Design review: a minibinder against a dinitrogenase iron-molybdenum cofactor biosynthesis protein

The surface this binder covers is made mostly of loops, where leucine, valine and phenylalanine side chains lie among lysines and other polar groups. It belongs to a dinitrogenase iron-molybdenum cofactor biosynthesis protein from Desulfurobacteriaceae.

Target sequence: MKVAVPILDTEVQGKKLVNAHFGKSNYFAIVDIATEKLEVVKNPGLHLERGRGMLIADMFSEKNVKAVLVKEMGPGSFDKIRNILGIKVYLIPPQVKFLDDAIKKFKKGELEELLEPNEDRH

Starting design, a helical minibinder of 64 residues: VSEQLKQFVRDNMRSDPEFARKFRVVAKRKLGAMTLSGPEAREEAYYQIAAEHALEEMEKANAQ

The predicted pose of the binder on its target:
């Protein structure tokens, strides 16, 4: 299965960092859990002030993403991803900073599912 | 200091109380030891200190 995580442009010692912001993230990491292969994808909605969630959700669907790991997700994106496309959303704890650590926690079943948006609309 | 790293600091100051607590201790000590020529210089020094602290904490976590 494939999992998507918003990531920062900046790395620490070659390791990717989780971006706390979902809809405005420049890039997403798409990780195949079975092979551990990583694909870095540019956010297709960056040119939009509103409606980014549908373009992001369509891209995740095209790439067969089944789960998204976030620190926060706003109501527009959550509606498109979870409610329309059925892609599950999981919460990354505040103290988890690295992409690899978020993926490890997901694989262990240690992330709680986000059942409603937790970021105010911008 | 990059805008992405400044944003990382702002986000973690808001969302991670232990990160915020450690940074406030470091920032108070380091800013208090500086001679700065106004509020703009102080703000830039604040974010420089924050970026260095964040890198140190991430490097420690990575070494574990």
């Amino acid at each position: 299965m494939k999992v998507a995580v918003p990531i920062l442009d900046t790395e620490v010692q070659g390791k990717k960092l989780v971006n706390a912001h979902f809809g405005k993230s420049n890039y997403f990491a798409i990780v195949d859990i079975a092979t551990e292969k990583l694909e870095v994808v540019k956010n297709p909605g960056l040119h939009l002030e509103r409606g980014r969630g549908m373009l992001i959700a369509d891209m995740f669907s095209e790439k067969n993403v089944k789960a998204v790991l976030v620190k926060e997700m706003g109501p527009g994106s959550f509606d498109k991803i979870r409610n329309i496309l059925g892609i599950k959303v999981y919460l990354i704890p505040p103290q988890v900073k690295f992409l690899d650590d978020a993926i490890k926690k997901f694989k262990k079943g240690e992330l709680e599912e986000l059942l409603e948006p937790n970021e105010d609309r911008h | 200091v990059s805008e992405q790293l400044k944003q990382f600091v702002r986000d973690n100051m808001r969302s991670d109380p232990e990160f915020a607590r450690k940074f406030r201790v470091v920032a108070k000590r380091k800013l208090g030891a500086m001679t700065l020529s106004g509020p703009e210089a102080r703000e830039e020094a604040y974010y420089q200190i924050a970026a260095e602290h964040a890198l140190e904490e991430m490097e420690k976590a990575n070494a574990q």

At the start, binder helix 1 lies against target Leu8, Asp9, Leu17, Ala20, His21 and Lys97. The following loop reaches target Pro94 and Lys97, while helix 3 covers target Val12, Gln13, Lys15 and Phe98.

Structures and outcomes here are computed, not measured, and reflect how a model judges each variant's interface. Each step mutates the current lead, meaning the best design so far.

1. N12Q is predicted to bind more weakly than the starting design and is dropped. Binder Asn12, in helix 1, packs against target Lys97 and hydrogen-bonds to it. Glutamine carries the same amide one carbon farther out, which may spoil that geometry, but the variant cannot be placed reliably enough to tell.

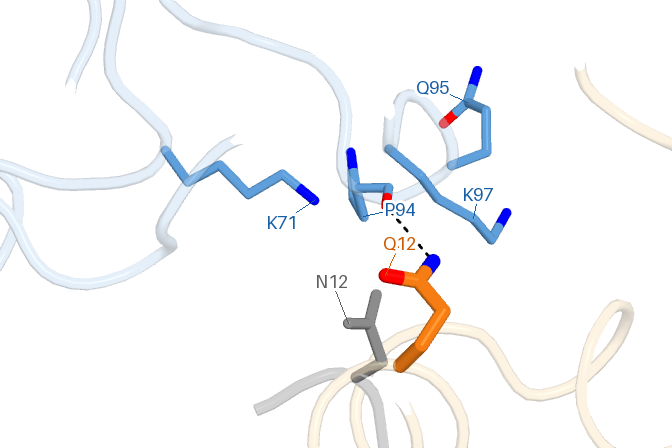
N12Q with target Lys71, Pro94, Gln95 and Lys97, showing the old side chain in gray, the new one in orange and target residues in blue. Here and below, any dashes link polar atoms that lie close in one sampled model; some don't hold up in repeat predictions, and the text doesn't count them.

2. With Q4E, predicted affinity rises, and the variant becomes the current lead. Binder Gln4, in helix 1, rests against target Asp9 and hydrogen-bonds to its backbone. Glu4 keeps both contacts, adds packing against target Leu8, and bonds to the backbone and side chain of target Thr10. A carboxylate is a good acceptor for backbone amides and hydroxyls, which probably outweighs the nearby negative charge of Asp9.

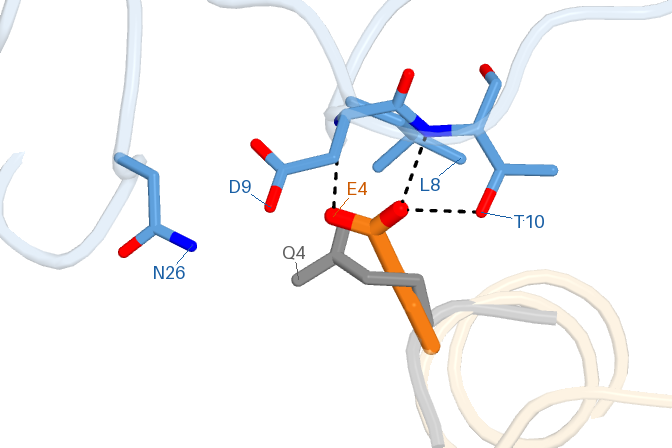
Q4E beside target Leu8, Asp9, Thr10 and Asn26.

3. D11K and M58V together score far below the current lead, and neither is kept. Binder Asp11, in helix 1, lies against target Ala20 and hydrogen-bonds to His21, while binder Met58, in helix 3, covers target Val12 and Phe98. One mutation reverses a charge and the other puts a short, branched residue in a helix. The variant has no dependable pose, and the two effects cannot be separated.

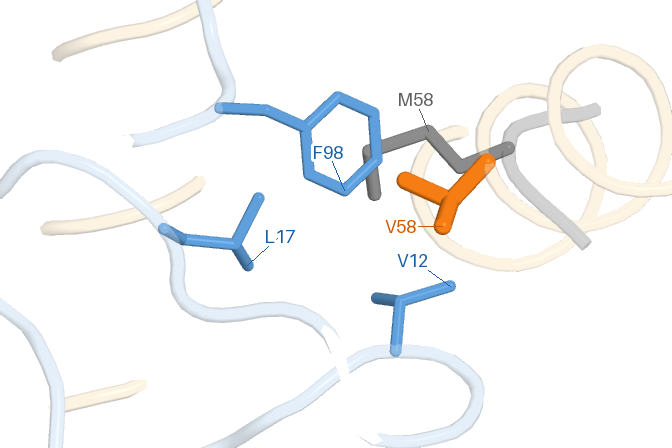
M58V with target Val12, Leu17 and Phe98, the variant laid onto the earlier design's pose.

4. Pairing F8H with E59R makes predicted affinity fall sharply, so both are discarded. Binder Phe8, in helix 1, nestles against target Leu8, Leu17 and Lys97, and binder Glu59, in helix 3, meets target Gln13. A smaller, more polar ring plausibly suits the leucines poorly. However, the new contacts are uncertain, and the charge reversal may also contribute.

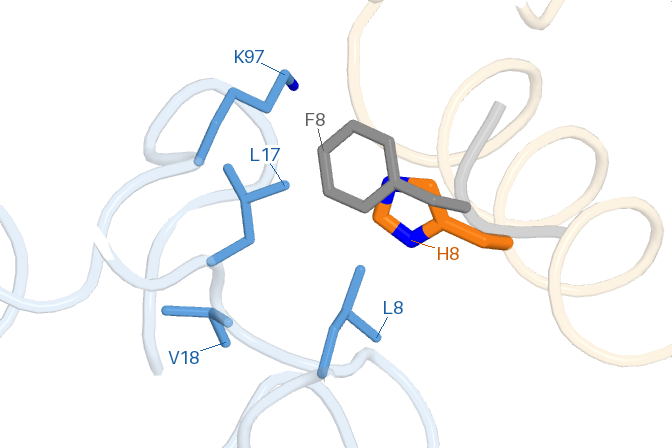
F8H with target Leu8, Leu17, Val18 and Lys97, the variant overlaid on the earlier design's pose.

5. N12T scores below the current lead and is set aside. Threonine replaces the binder amide that bonds to target Lys97 with a hydroxyl nearer the backbone. It may not reach the lysine in this arrangement of the complex, though the model gives no trustworthy placement to check.

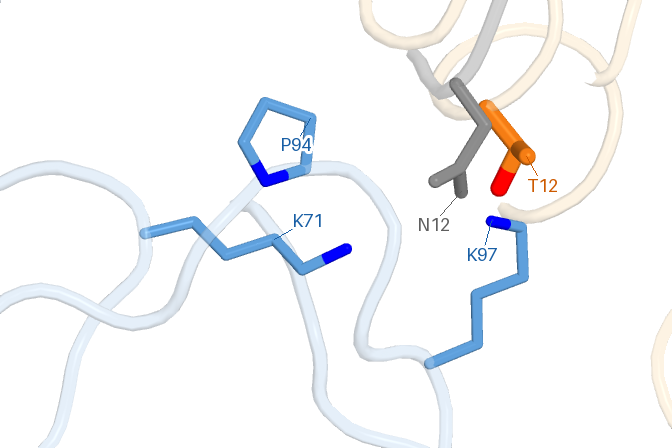
N12T near target Lys71, Pro94 and Lys97.

6. E59K leaves predicted affinity about the same and is not adopted. Binder Glu59 packs against target Gln13, whereas Lys59 only grazes it. Elsewhere, binder Leu5 gains contact with target Thr10, and binder Leu55 with target Gln13 and Phe98, while binder Met58 and Asn62 lose packing on target Val12 and Lys15, respectively. These changes may cancel, and a negative charge at position 59 seems dispensable.

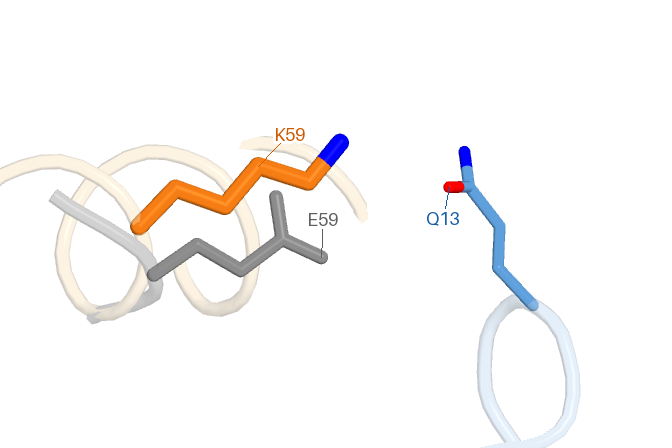
E59K with target Gln13, the old binder laid onto the new pose.

7. D16E is predicted to bind far more weakly, so aspartate stays. From the loop after helix 1, binder Asp16 touches target Pro94 and forms a salt bridge with Lys97. Glutamate preserves the charge, yet the model no longer settles on a binding mode. This suggests that the short reach of aspartate, or its effect on loop shape, matters.

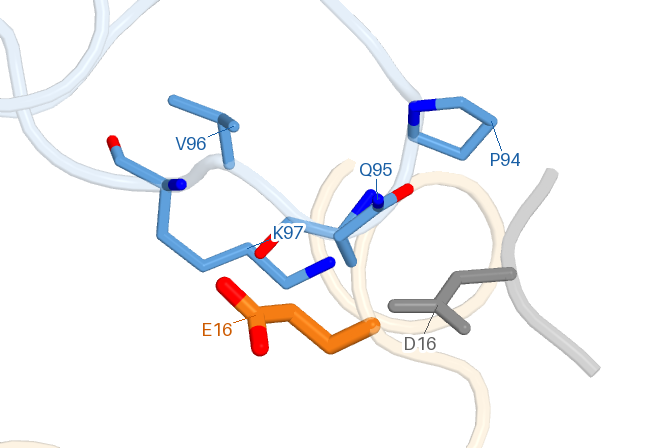
D16E with target Pro94, Gln95, Val96 and Lys97, the variant superimposed on the earlier design's pose.

8. With A50F and A51L, predicted affinity increases greatly, and both helix 3 mutations enter the current lead. Neither alanine has a steady target contact, nor does Phe50, but binder Leu51 reaches target Val12, a natural hydrophobic partner. The pose also shifts: binder Ala54 meets target Phe98, and binder Asp16 meets target Gln95. Binder Glu4 trades its packing on target Asp9 and its bonds to Thr10 for a hydrogen bond to target Asn26. The new nonpolar packing may explain the gain, but neither mutation can be credited alone.

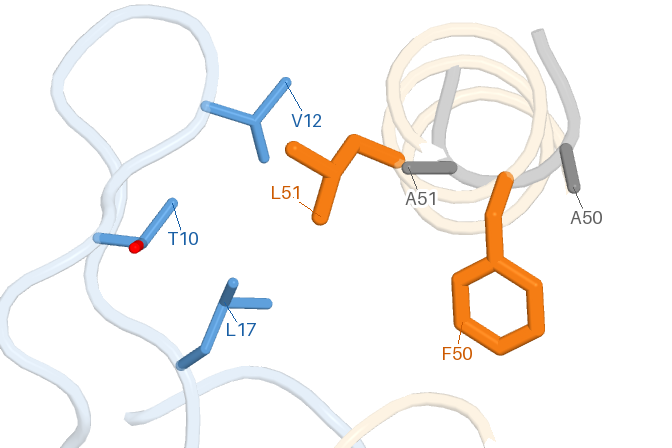
A51L and A50F with target Thr10, Val12 and Leu17, the old binder laid onto the new pose.

9. M58S is predicted to bind more tightly and is carried forward. In the shifted pose, binder Met58 lies against target Lys15, Phe98 and Asp101. Serine keeps the Phe98 contact and hydrogen-bonds to Asp101, so a small hydroxyl probably suits this partly charged spot better than a long nonpolar chain. Binder Glu4 also returns to target Asp9 and releases Asn26.

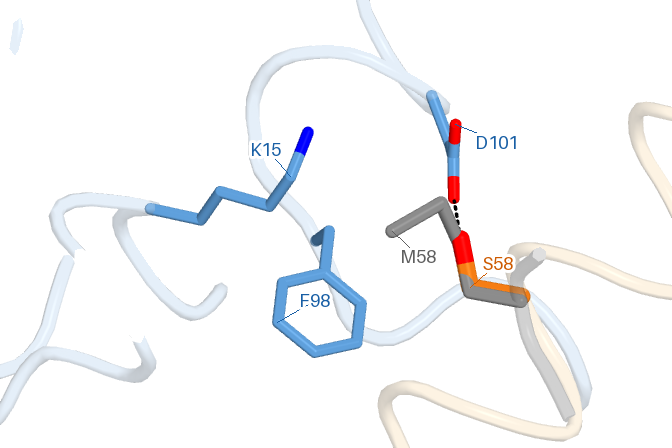
M58S among target Lys15, Phe98 and Asp101.

10. F19Y causes a large decrease in predicted affinity and is rejected. Either ring at this helix 2 position packs against target Lys97. With tyrosine, however, binder Asp16 loses its salt bridge to that lysine and its contact with target Gln95, and binder Asp11 leaves target Ala20. New contacts from binder Glu4, Leu5 and Phe8 to target Thr10, Val12 and Lys97, respectively, do not compensate. The added hydroxyl may disturb the arrangement around the salt bridge.

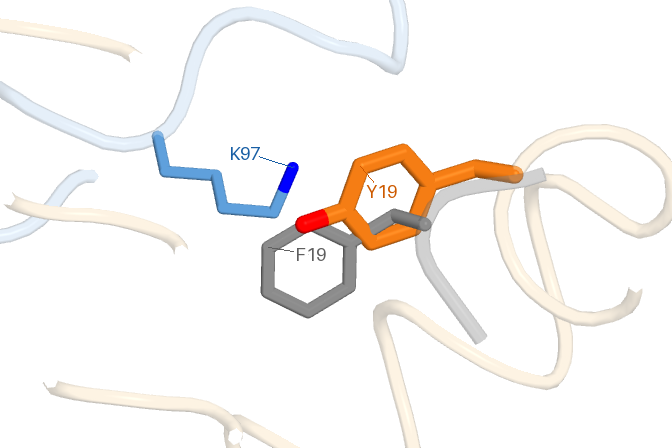
F19Y next to target Lys97.

11. D11S scores level with the current lead, which stays in place. Binder Asp11 packs against target Ala20 and His21 and hydrogen-bonds to the histidine, while serine only brushes Ala20. Binder Glu4 also loses its packing on target Asp9. The aspartate's contacts apparently contribute little overall.

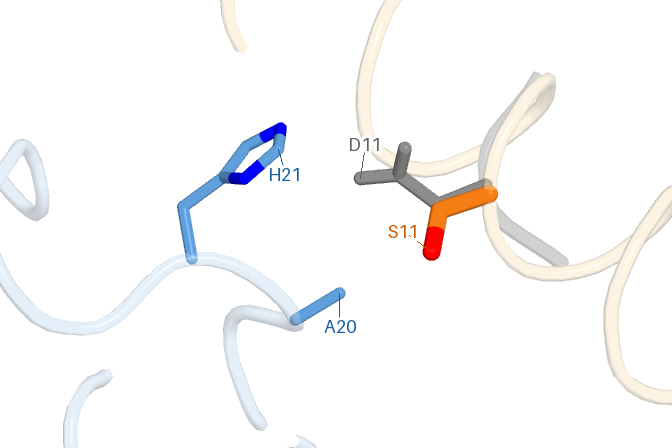
D11S beside target Ala20 and His21.

12. Predicted affinity holds steady with D11Y, and the mutation is not kept. The large ring retains target Ala20 but exchanges His21 for target Lys71 and Glu72. Binder Asn12 gains a hydrogen bond to target Lys97, binder Ser15 touches target Pro94, and binder Glu4 swaps packing on target Asp9 for a bond to Asn26. Reaching more of the surface brings no net predicted benefit here.

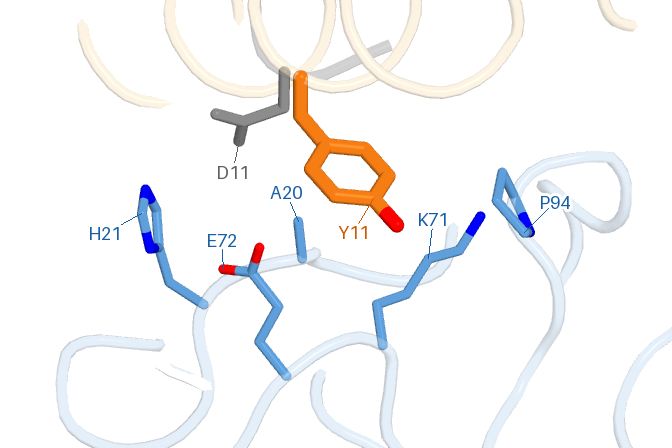
D11Y with target Ala20, His21, Lys71, Glu72 and Pro94.

13. N12V is predicted to bind about as tightly as the current lead, which keeps its asparagine. Binder Asn12 now packs against target Lys97 without a hydrogen bond, and valine does likewise. Glutamine and threonine were tried while that bond was present, so the different outcome may reflect the changed interface as much as the side chain.

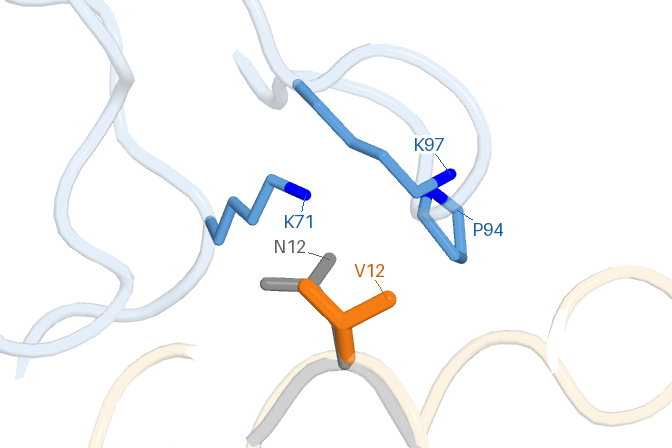
N12V near target Lys71, Pro94 and Lys97.

14. L51K makes no appreciable difference to predicted affinity, and leucine remains. Both binder residues lie against target Val12. The hydrocarbon stem of lysine can presumably stand in for leucine while its charged tip stays in solvent.

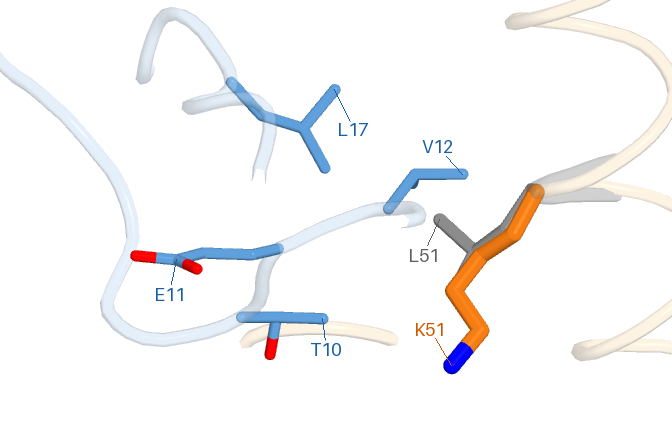
L51K with target Thr10, Glu11, Val12 and Leu17.

15. F19Y combined with A54Q scores far below the current lead, and both are dropped. Binder Tyr19 loses the steady contact that phenylalanine makes with target Lys97. In helix 3, binder Gln54 keeps alanine's contact with target Phe98 and extends to Lys97, which also gains a hydrogen bond from binder Asn12. F19Y alone gives a large predicted loss and could account for this one; the glutamine does not rescue it.

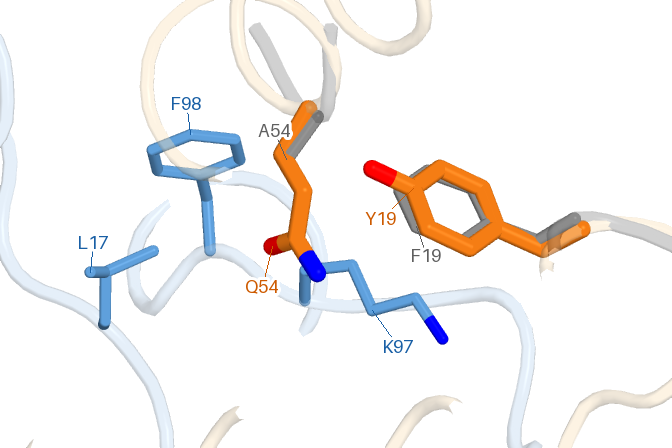
A54Q and F19Y with target Leu17, Lys97 and Phe98.

16. After Q7T, predicted affinity is essentially unchanged, and the current lead stands. Binder Gln7, in helix 1, leans on target His21, which the shorter threonine scarcely reaches. As at binder position 11, loosening contact with this histidine appears to cost little.

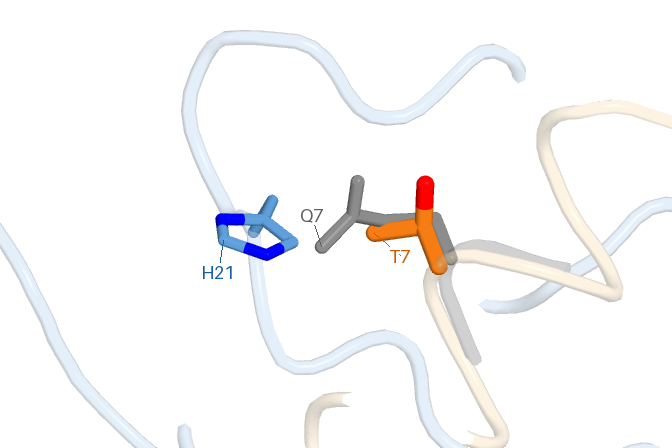
Q7T beside target His21.

17. Predicted affinity decreases with L55V, so it is discarded. Binder Leu55, in helix 3, spans target Val12, Gln13, Lys15 and Phe98. Valine keeps the others but falls short of Val12. That lost hydrophobic contact is a likely cause, perhaps along with valine's weaker preference for helices.

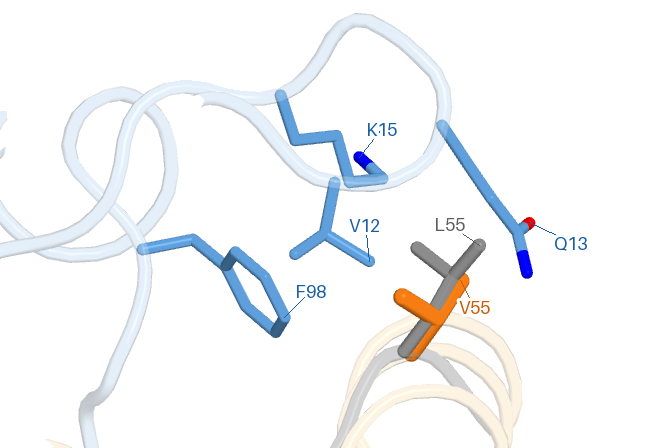
L55V with target Val12, Gln13, Lys15 and Phe98.

18. L55Y scores on a par with the current lead and is not taken up. Tyrosine covers the same target residues as leucine, including Val12, and binder Glu59 gains a salt bridge to target Lys15. Taken with the valine result, this suggests that the position needs enough reach, beyond which extra bulk adds little.

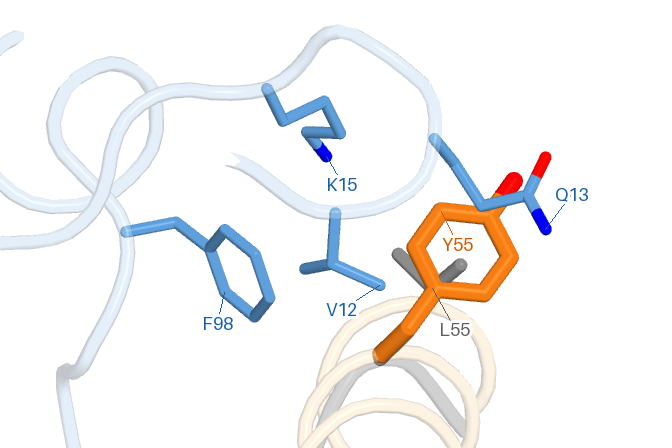
L55Y with target Val12, Gln13, Lys15 and Phe98.

19. D11H leaves predicted affinity roughly where it is, and aspartate is retained. Binder His11 stays against target Ala20, gives up His21, touches Lys71 and hydrogen-bonds to target Glu72. One polar partner seems to substitute for another, consistent with this position's tolerance of serine and tyrosine.

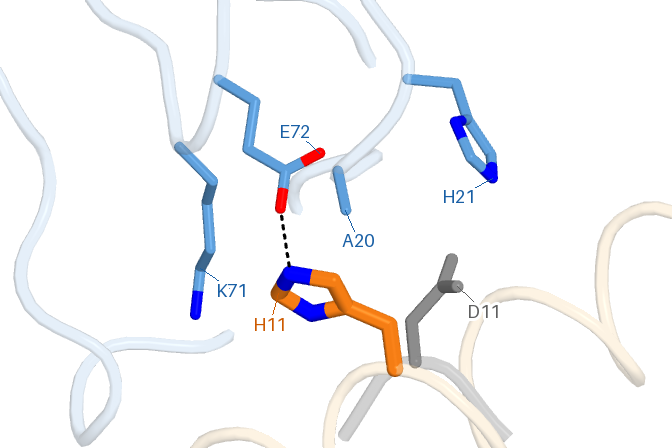
D11H with target Ala20, His21, Lys71 and Glu72.

The best design overall carries Q4E, A50F, A51L and M58S. It is predicted to bind far more tightly than the start, and its interface is modelled with confidence.

Final sequence: VSEELKQFVRDNMRSDPEFARKFRVVAKRKLGAMTLSGPEAREEAYYQIFLEHALEESEKANAQ

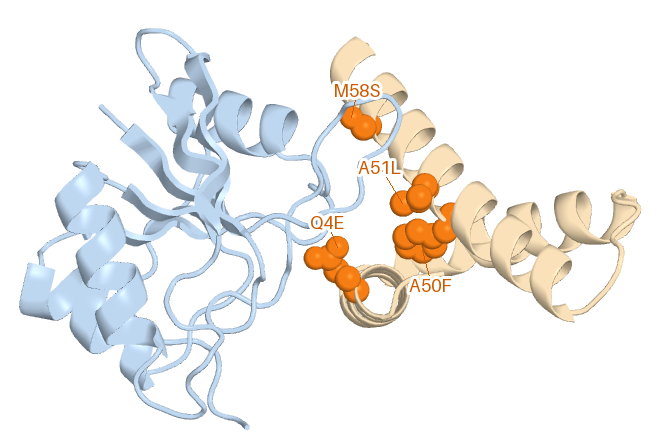
The whole final complex, with the target in pale blue, the binder in pale orange and the side chains that differ from the start as orange spheres.

On this target, the predictions favor a binder that surrounds target Lys97, with binder Asp16 supplying the salt bridge and binder Phe19 and Asn12 packed alongside. In helix 1, they favor glutamate at position 4, bonded to the backbone of target Asp9 and Thr10, and probably a nonpolar ring at position 8 against target Leu8 and Leu17. In helix 3, they favor side chains at positions 51 and 55 long enough to reach target Val12, and a small hydroxyl at position 58 between target Phe98 and Asp101. Binder Phe50 makes no steady contact, and its own contribution is untested. Binder positions 7, 11 and 59 tolerate the single mutations tried.

The predictions argue against lengthening binder Asp16, adding a hydroxyl to Phe19 or shortening Leu55, conservative as those mutations look. They also disfavor glutamine or threonine at binder position 12, at least where asparagine bonds to target Lys97, and the pairs D11K with M58V and F8H with E59R.